Antibody Design Against a BON Domain-Containing Protein from Rhizobium

How does an antibody grip a surface on which greasy and charged side chains sit side by side? The site on this BON domain-containing protein from Rhizobium is largely helical, with loops and a little strand at its edges. Burying its nonpolar groups can favor binding, but any charge or backbone group stripped of water along the way needs a new partner.

The target sequence is: MVFKPGTFFGEQPEIEVEFKNHAKLEEDIANALAVAGGIDAADVNVTVDGAGVVLSGSVATQEEIARATAVAEAISGTHPVRNDIAIG

The starting antibody Fv is: VH: QVQLVESGGGLVKPGGSLRLSCAASGFTFSLSGLNWVRQAPGKGLEWVGRIQSEAFNYTTDHAAPVKGRFAISRDDSENTLYLQMNSLKTEDTAVYYCTTRVVLEEGGSLRLGFVWGQGTMVTVSS VL: DIQMTQSPSSLSASVGDRVTITCRAGQSVSTQLNWYQQKPGKAPKLLIYAASDLQSGVPSRFSGSGSGTDFTLTISSLQREDFATYYCQQYYGYLSFGGGTKVEIK

Predicted complex (target, then binder):
Amino acid sequence: MVFKPGTFFGEQPEIEVEFKNHAKLEEDIANALAVAGGIDAADVNVTVDGAGVVLSGSVATQEEIARATAVAEAISGTHPVRNDIAIG
Amino acid sequence: QVQLVESGGGLVKPGGSLRLSCAASGFTFSLSGLNWVRQAPGKGLEWVGRIQSEAFNYTTDHAAPVKGRFAISRDDSENTLYLQMNSLKTEDTAVYYCTTRVVLEEGGSLRLGFVWGQGTMVTVSS
Amino acid sequence: DIQMTQSPSSLSASVGDRVTITCRAGQSVSTQLNWYQQKPGKAPKLLIYAASDLQSGVPSRFSGSGSGTDFTLTISSLQREDFATYYCQQYYGYLSFGGGTKVEIK
């Protein structure tokens, strides 16, 4: 059964319904990052929560951060993508 | 190369049914949300509906004029999107396009874009 | 559904003219707005995405601006191949399109 709480702060019902598939969305994004060109994603983590998709961990270059963000945004649906990846 | 190809259009009488297909290649179809858009002769573009990926439970949404008459489905193993059209009306006469957001590589950068098929014509006439 | 109001519905212009087309959304769509060019018998061709970003292969005479509810497509010096119909499209919510602007030769 999917729990659908009342709207807080104007959030859309689709965000609440999608909670039950967080693991699938994390897996899909992680797999897409692993096969994307120009990214060494071995130390990139993908977390999905009620506020959206968070990318964290580290990559070698700023360009890799930009590539990872684009890949995640193509898959995230209505979930916003937040980028906490460090260069290291 | 990213490609979408629609098929299944034709002439059908009012009240009839037709199923359109959209064959996809060049991107990971199973991760994409997919849209149907139509254009009546001499008229503008009109969104028909969408189907989301497995991560979003394959949820479908339809524009009001077609809700209850059209159904959207997908076969991720065949990279194919479908539009089942029932109880067709003359105002459903249009070219039907499929379109989707994709990641494109341009000038060494990745960016989001929309790819469209060339369309398939549906004519609903007595 | 987010209503898109596009104006003008048609215009006549000469080669070399500056052309401006506007699109207004019924609610904010942030910068999630595309512009398309369509010629008879063809699928729409993406010109501008994210309100202002030029698609690869599109001539630099095309530019887009705006955010929120008000958006503009500008063709700085119209060429013969630019006579077509133009559409705005938002993707903040379910897709919706402006009514189109037919650009005709004067």

All structures and binding effects described here come from computation, and none is a laboratory measurement. Antibody residues are marked HC for heavy chain or LC for light chain, and unmarked residues belong to the target. Numbering is sequential along each chain and follows no antibody scheme. Each design is compared with the parent sequence, the best one up to that point.

Q: What does HC Ala55→Met do in CDR-H2?

A: The predicted effect is negative. HC Ala55 rests against target Lys24 and Leu25, and its backbone hydrogen-bonds to Asn21. With methionine, no reliable binding arrangement emerges, so new contacts cannot be read. The longer side chain may not fit so close to the helix.

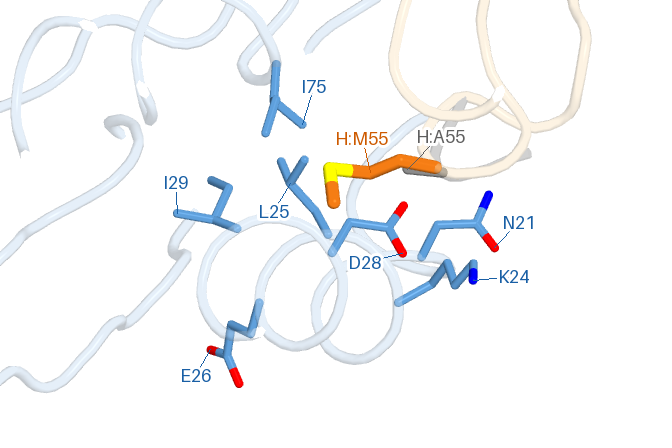
HC Ala55→Met is overlaid on the parent pose near Asn21, Lys24 and Leu25, with the old side chain gray, the new one orange and target residues blue. These views use one predicted model apiece and draw its polar contacts as dashes; only those that persist from model to model count as bonds in the text.

Q: How does HC Phe56→Arg fare next door?

A: It is predicted to be harmful. The phenylalanine ring lies against target Leu25, Ser76, Gly77 and His79, whereas the arginine design has no dependable placement. A flexible, charged group is probably a poor substitute for a flat nonpolar face here.

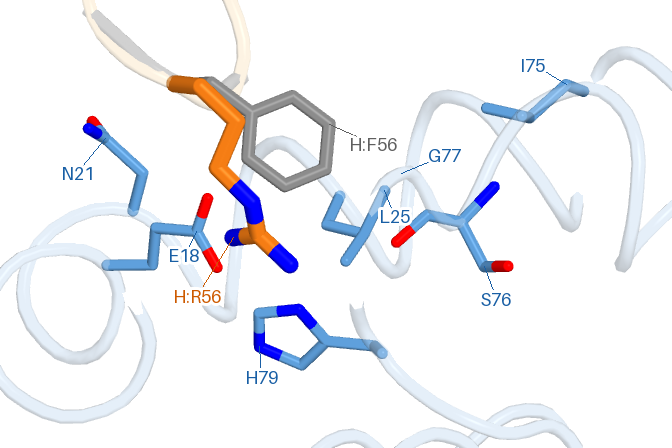
HC Phe56→Arg is overlaid on the parent pose beside Leu25, Ser76, Gly77 and His79.

Q: What about HC Leu31→Arg in CDR-H1?

A: This mutation has a negative predicted effect. The leucine touches target Asp28 and Ile75. Arginine could in principle pair with the aspartate, but the modelled complex becomes uncertain. Nonpolar contact with Ile75 may matter more than the chance of a salt bridge.

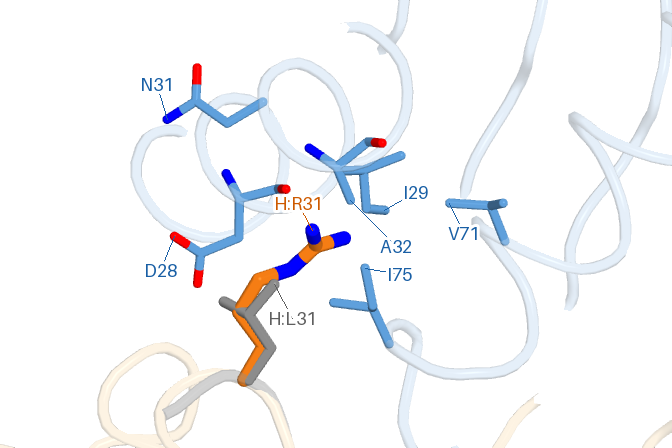
HC Leu31→Arg is overlaid on the parent pose near Asp28 and Ile75.

Q: What follows from HC Glu105→Gln in CDR-H3?

A: The prediction is that it is harmful. The glutamate forms a salt bridge with target Arg67, and with glutamine the antibody finds no convincing position. Since the two side chains are similar in shape, the missing charge is the likely cause.

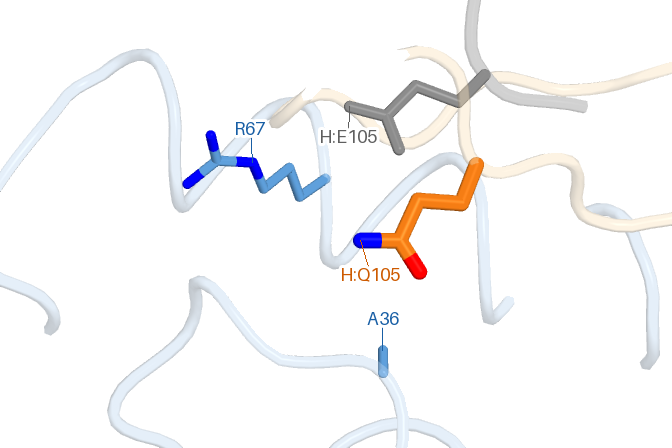
HC Glu105→Gln is shown with Ala36 and Arg67.

Q: How does HC Leu112→Ile compare?

A: Its predicted effect is negative. The leucine lies on target Glu73 and Ala74, while its isomer leaves the binding geometry unresolved. Isoleucine branches closer to the backbone, which may disturb the loop or its fit to the helix.

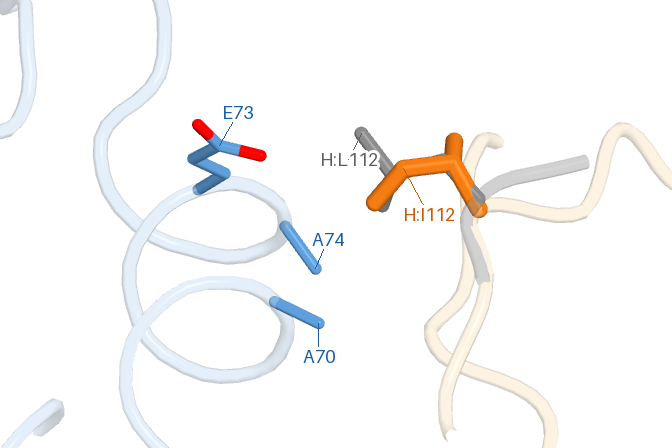
HC Leu112→Ile is shown with Ala70, Glu73 and Ala74.

Q: What happens with HC Arg101→Lys in CDR-H3?

A: This is predicted to be helpful, and the design becomes the parent sequence. Arginine only grazes target Glu73 and Gly77, but lysine hydrogen-bonds to the backbone of both. Carbonyl oxygens are exposed where a helix ends, and a compact ammonium group plausibly reaches them better than a broad guanidinium.

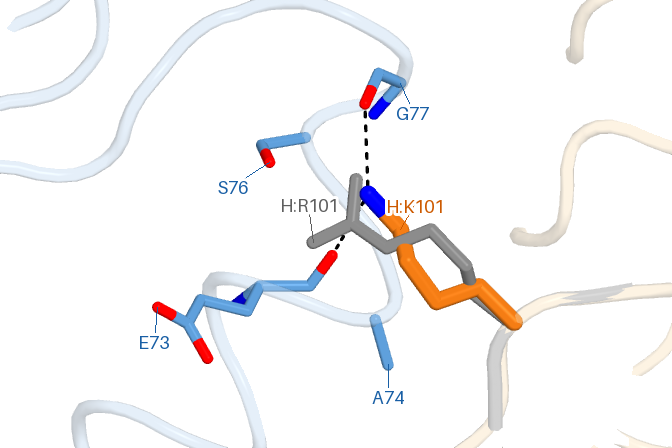
HC Arg101→Lys is shown near Glu73 and Gly77, with the old antibody overlaid on the new pose.

Q: What is the effect of HC Gln52→Ser in CDR-H2?

A: The predicted effect is negative. Neither residue keeps a steady hold on the target, so contacts do not explain the result. Glutamine might help to support the loop.

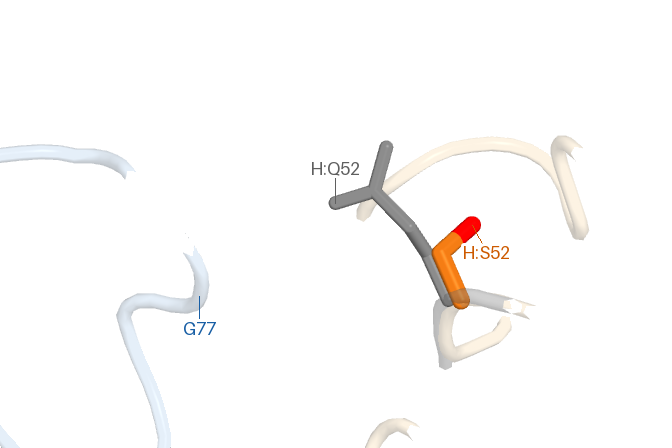
HC Gln52→Ser is shown with Gly77.

Q: What does HC Ala55→Tyr do?

A: It is predicted to be very harmful. The alanine's contact with target Lys24 and Leu25 gives way to a complex that cannot be placed with confidence. As with methionine, crowding is a reasonable guess.

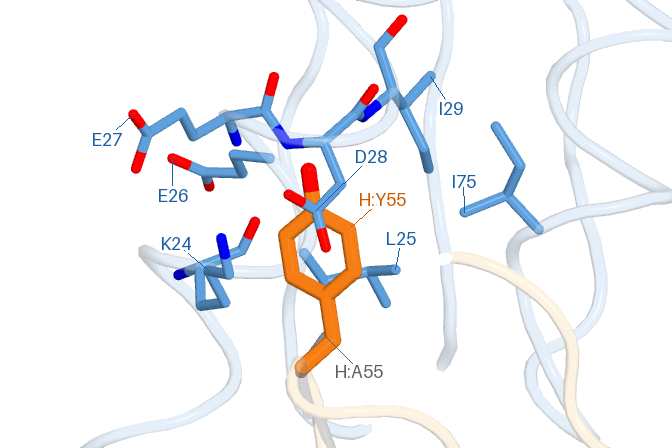
HC Ala55→Tyr is overlaid on the parent pose near Lys24, Leu25 and Asp28.

Q: And HC Ala55→Gly?

A: The predicted effect is strongly negative, again without a trustworthy arrangement. Glycine removes the methyl group beside target Lys24 and Leu25 and makes the backbone more flexible. Together, these substitutions suggest that alanine fills a small space, or steadies the loop, without crowding the helix.

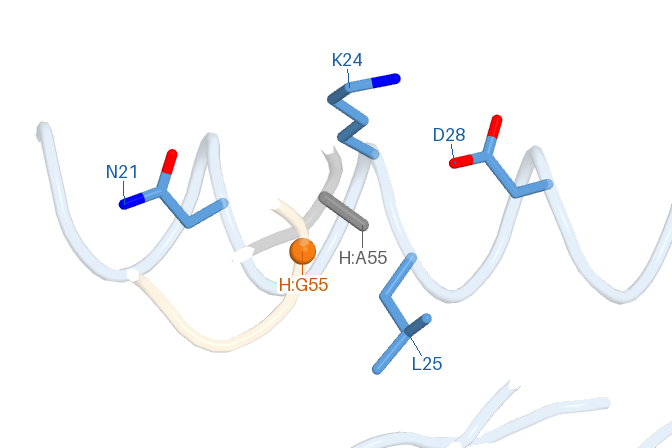
HC Ala55→Gly is shown with Asn21, Lys24, Leu25 and Asp28.

Q: How does HC Tyr58→Arg fare in CDR-H2?

A: The mutation is predicted to be harmful. Neither side chain makes lasting contact with the target, yet the salt bridge from HC Glu54 to target Lys24 disappears. This suggests an indirect effect on the shape of the loop.

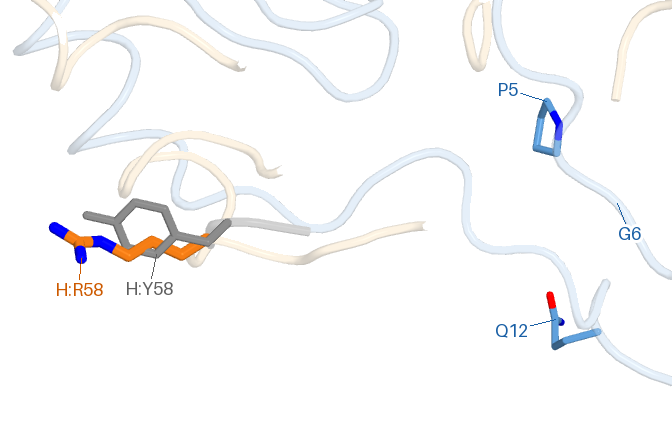
HC Tyr58→Arg is shown with Pro5, Gly6 and Gln12.

Q: What comes of HC Arg111→His in CDR-H3?

A: The predicted effect is positive, so this design is the new parent sequence. Both residues merely brush target Ala70, and the antibody shifts its position. A smaller, mostly uncharged side chain might let the loop settle differently, but the contacts offer no clear explanation.

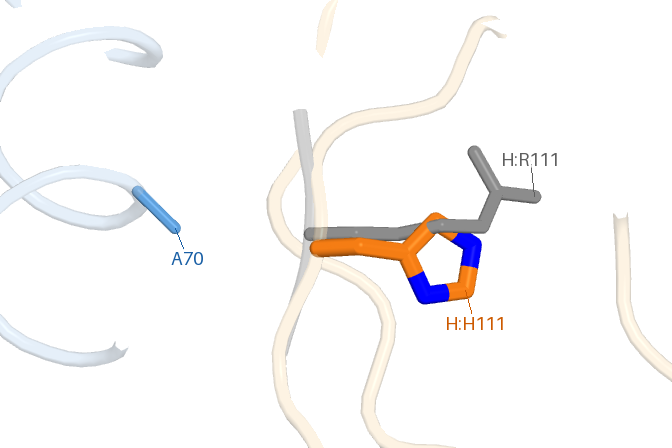
HC Arg111→His is shown with Ala70.

Q: What does HC Glu54→Gln do in CDR-H2?

A: It is predicted to be harmless, with about the same result as the parent sequence, which stays. Glutamine still leans on target Lys24, though the salt bridge is gone and the pose moves. This charge pair appears dispensable, so its loss alone probably does not explain the HC Tyr58→Arg result.

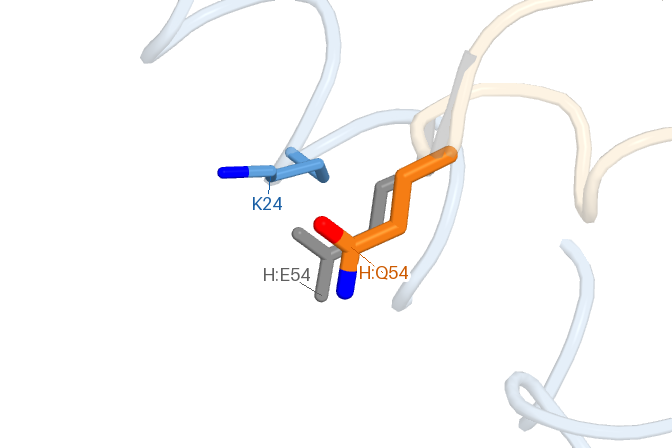
HC Glu54→Gln is shown with Lys24.

Q: What about HC Lys101→Trp?

A: A strongly negative effect is predicted. In the current parent sequence, lysine hydrogen-bonds to the backbone of target Glu73 and rests against Ala74. Tryptophan yields no credible complex. With arginine also behind lysine, the position seems to favor a slender hydrogen-bond donor.

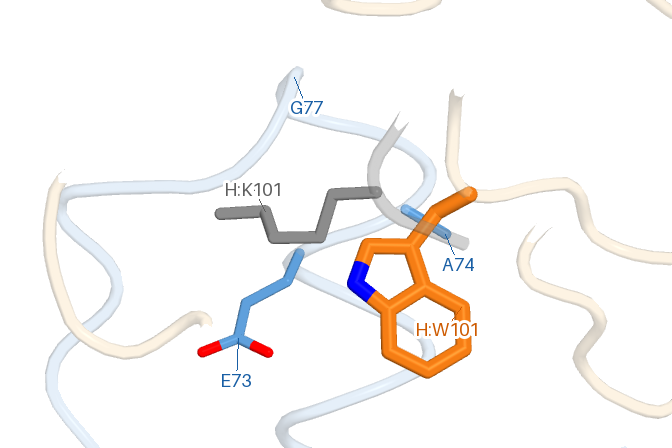
HC Lys101→Trp is shown with Glu73, Ala74 and Gly77.

Q: What follows from HC Tyr58→Pro?

A: This is predicted to be very harmful. The position still has no stable target contact, but the antibody moves and HC Glu54 again loses its salt bridge to target Lys24. Both replacements suggest that tyrosine supports CDR-H2, and proline's constrained backbone may distort it further.

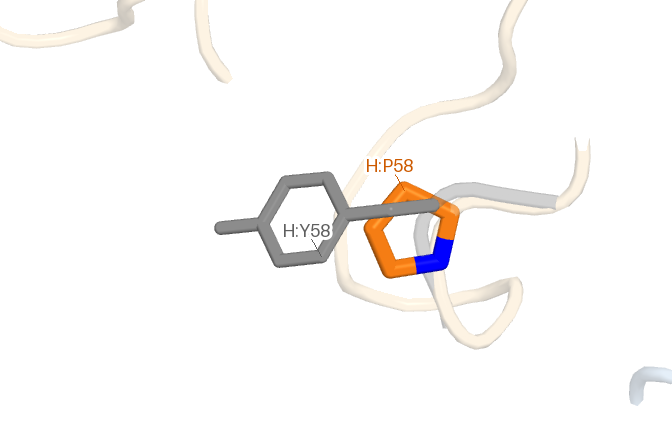
HC Tyr58→Pro is shown with the old antibody overlaid on the new pose and no target residue near enough to draw.

Q: How does LC Gln32→Tyr fare in CDR-L1?

A: It is predicted to be helpful and is carried into the parent sequence. Glutamine has no consistent target contact, whereas tyrosine lies against target Pro80 and hydrogen-bonds to the backbone of Val81. Aromatic rings pair well with proline, and the hydroxyl can satisfy an exposed strand edge, which likely explains the gain. The pose also shifts, with HC Val103 trading target Val71 for Ala70.

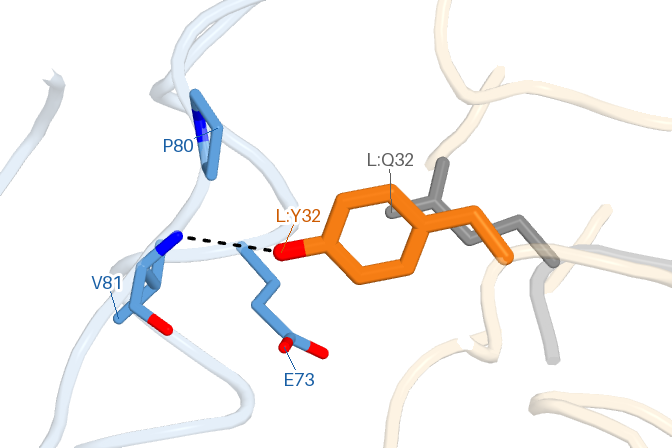
LC Gln32→Tyr is shown with Glu73, Pro80 and Val81.

Q: What happens with LC Val29→Ile in the same loop?

A: The predicted effect is about neutral, and the parent sequence is kept. Neither residue engages the target steadily. LC Tyr32 gains packing and a hydrogen bond with target Glu73, and LC Tyr92 reaches Pro80, but added contacts need not improve a design.

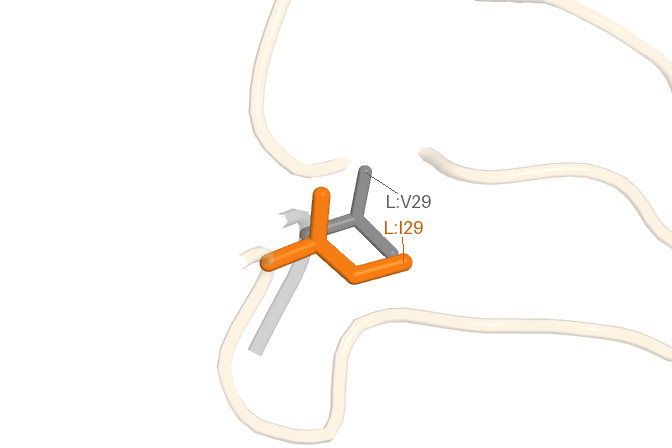
LC Val29→Ile is shown with no target residue near enough to draw.

Q: What does HC Leu110→Phe do in CDR-H3?

A: Its predicted effect is negative. Leucine rests on target Arg67, and phenylalanine touches Ala36, Gly37 and Val71 as well. The wider contact does not account for the decline, though fitting the rigid ring may carry a cost.

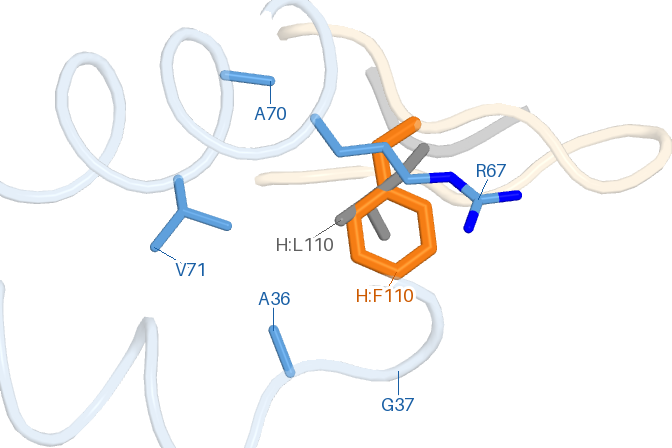
HC Leu110→Phe is shown with Ala36, Gly37, Arg67 and Val71.

The best design overall combines HC Arg101→Lys, HC Arg111→His and LC Gln32→Tyr. It is predicted to be far better than the starting antibody, with moderate confidence in the modelled interface.

Its sequence is: VH: QVQLVESGGGLVKPGGSLRLSCAASGFTFSLSGLNWVRQAPGKGLEWVGRIQSEAFNYTTDHAAPVKGRFAISRDDSENTLYLQMNSLKTEDTAVYYCTTKVVLEEGGSLHLGFVWGQGTMVTVSS VL: DIQMTQSPSSLSASVGDRVTITCRAGQSVSTYLNWYQQKPGKAPKLLIYAASDLQSGVPSRFSGSGSGTDFTLTISSLQREDFATYYCQQYYGYLSFGGGTKVEIK

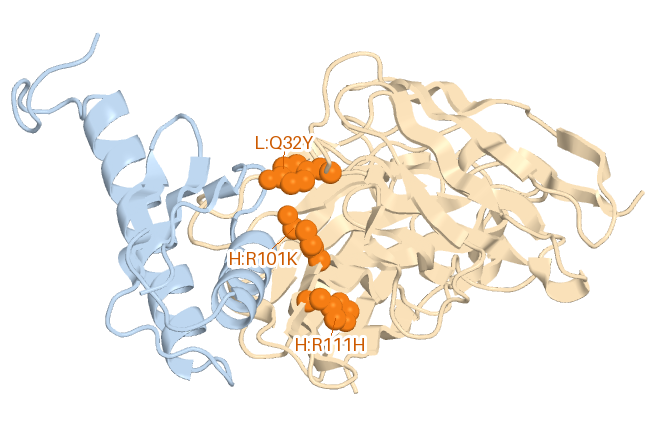
The whole final complex is shown with the target pale blue, the antibody pale orange and the mutated side chains as orange spheres.

What, then, does this target want? Around target Lys24, Leu25 and Ile75, the predictions favor closely fitted nonpolar side chains: alanine at HC 55, phenylalanine at HC 56 and leucine at HC 31, with HC Asn57 hydrogen-bonding to Asn21. At target Arg67 they favor an acid at HC 105 and leucine at HC 110, alongside a backbone hydrogen bond from HC Gly108. HC Val103 and HC Leu112 cover the helix from Ala70 to Ala74. The target's backbone offers further holds, suited to lysine at HC 101 near Glu73 and Gly77 and to tyrosine at LC 32 near Pro80 and Val81.

Away from the main contacts, the predictions favor histidine over arginine at HC 111 and keeping HC Gln52 and HC Tyr58, while the charge at HC 54 appears optional. They argue against arginine at the nonpolar contacts HC 31 and HC 56, a larger or smaller residue at HC 55, bulky rings at HC 101 or HC 110, isoleucine at HC 112, and neutralizing HC Glu105.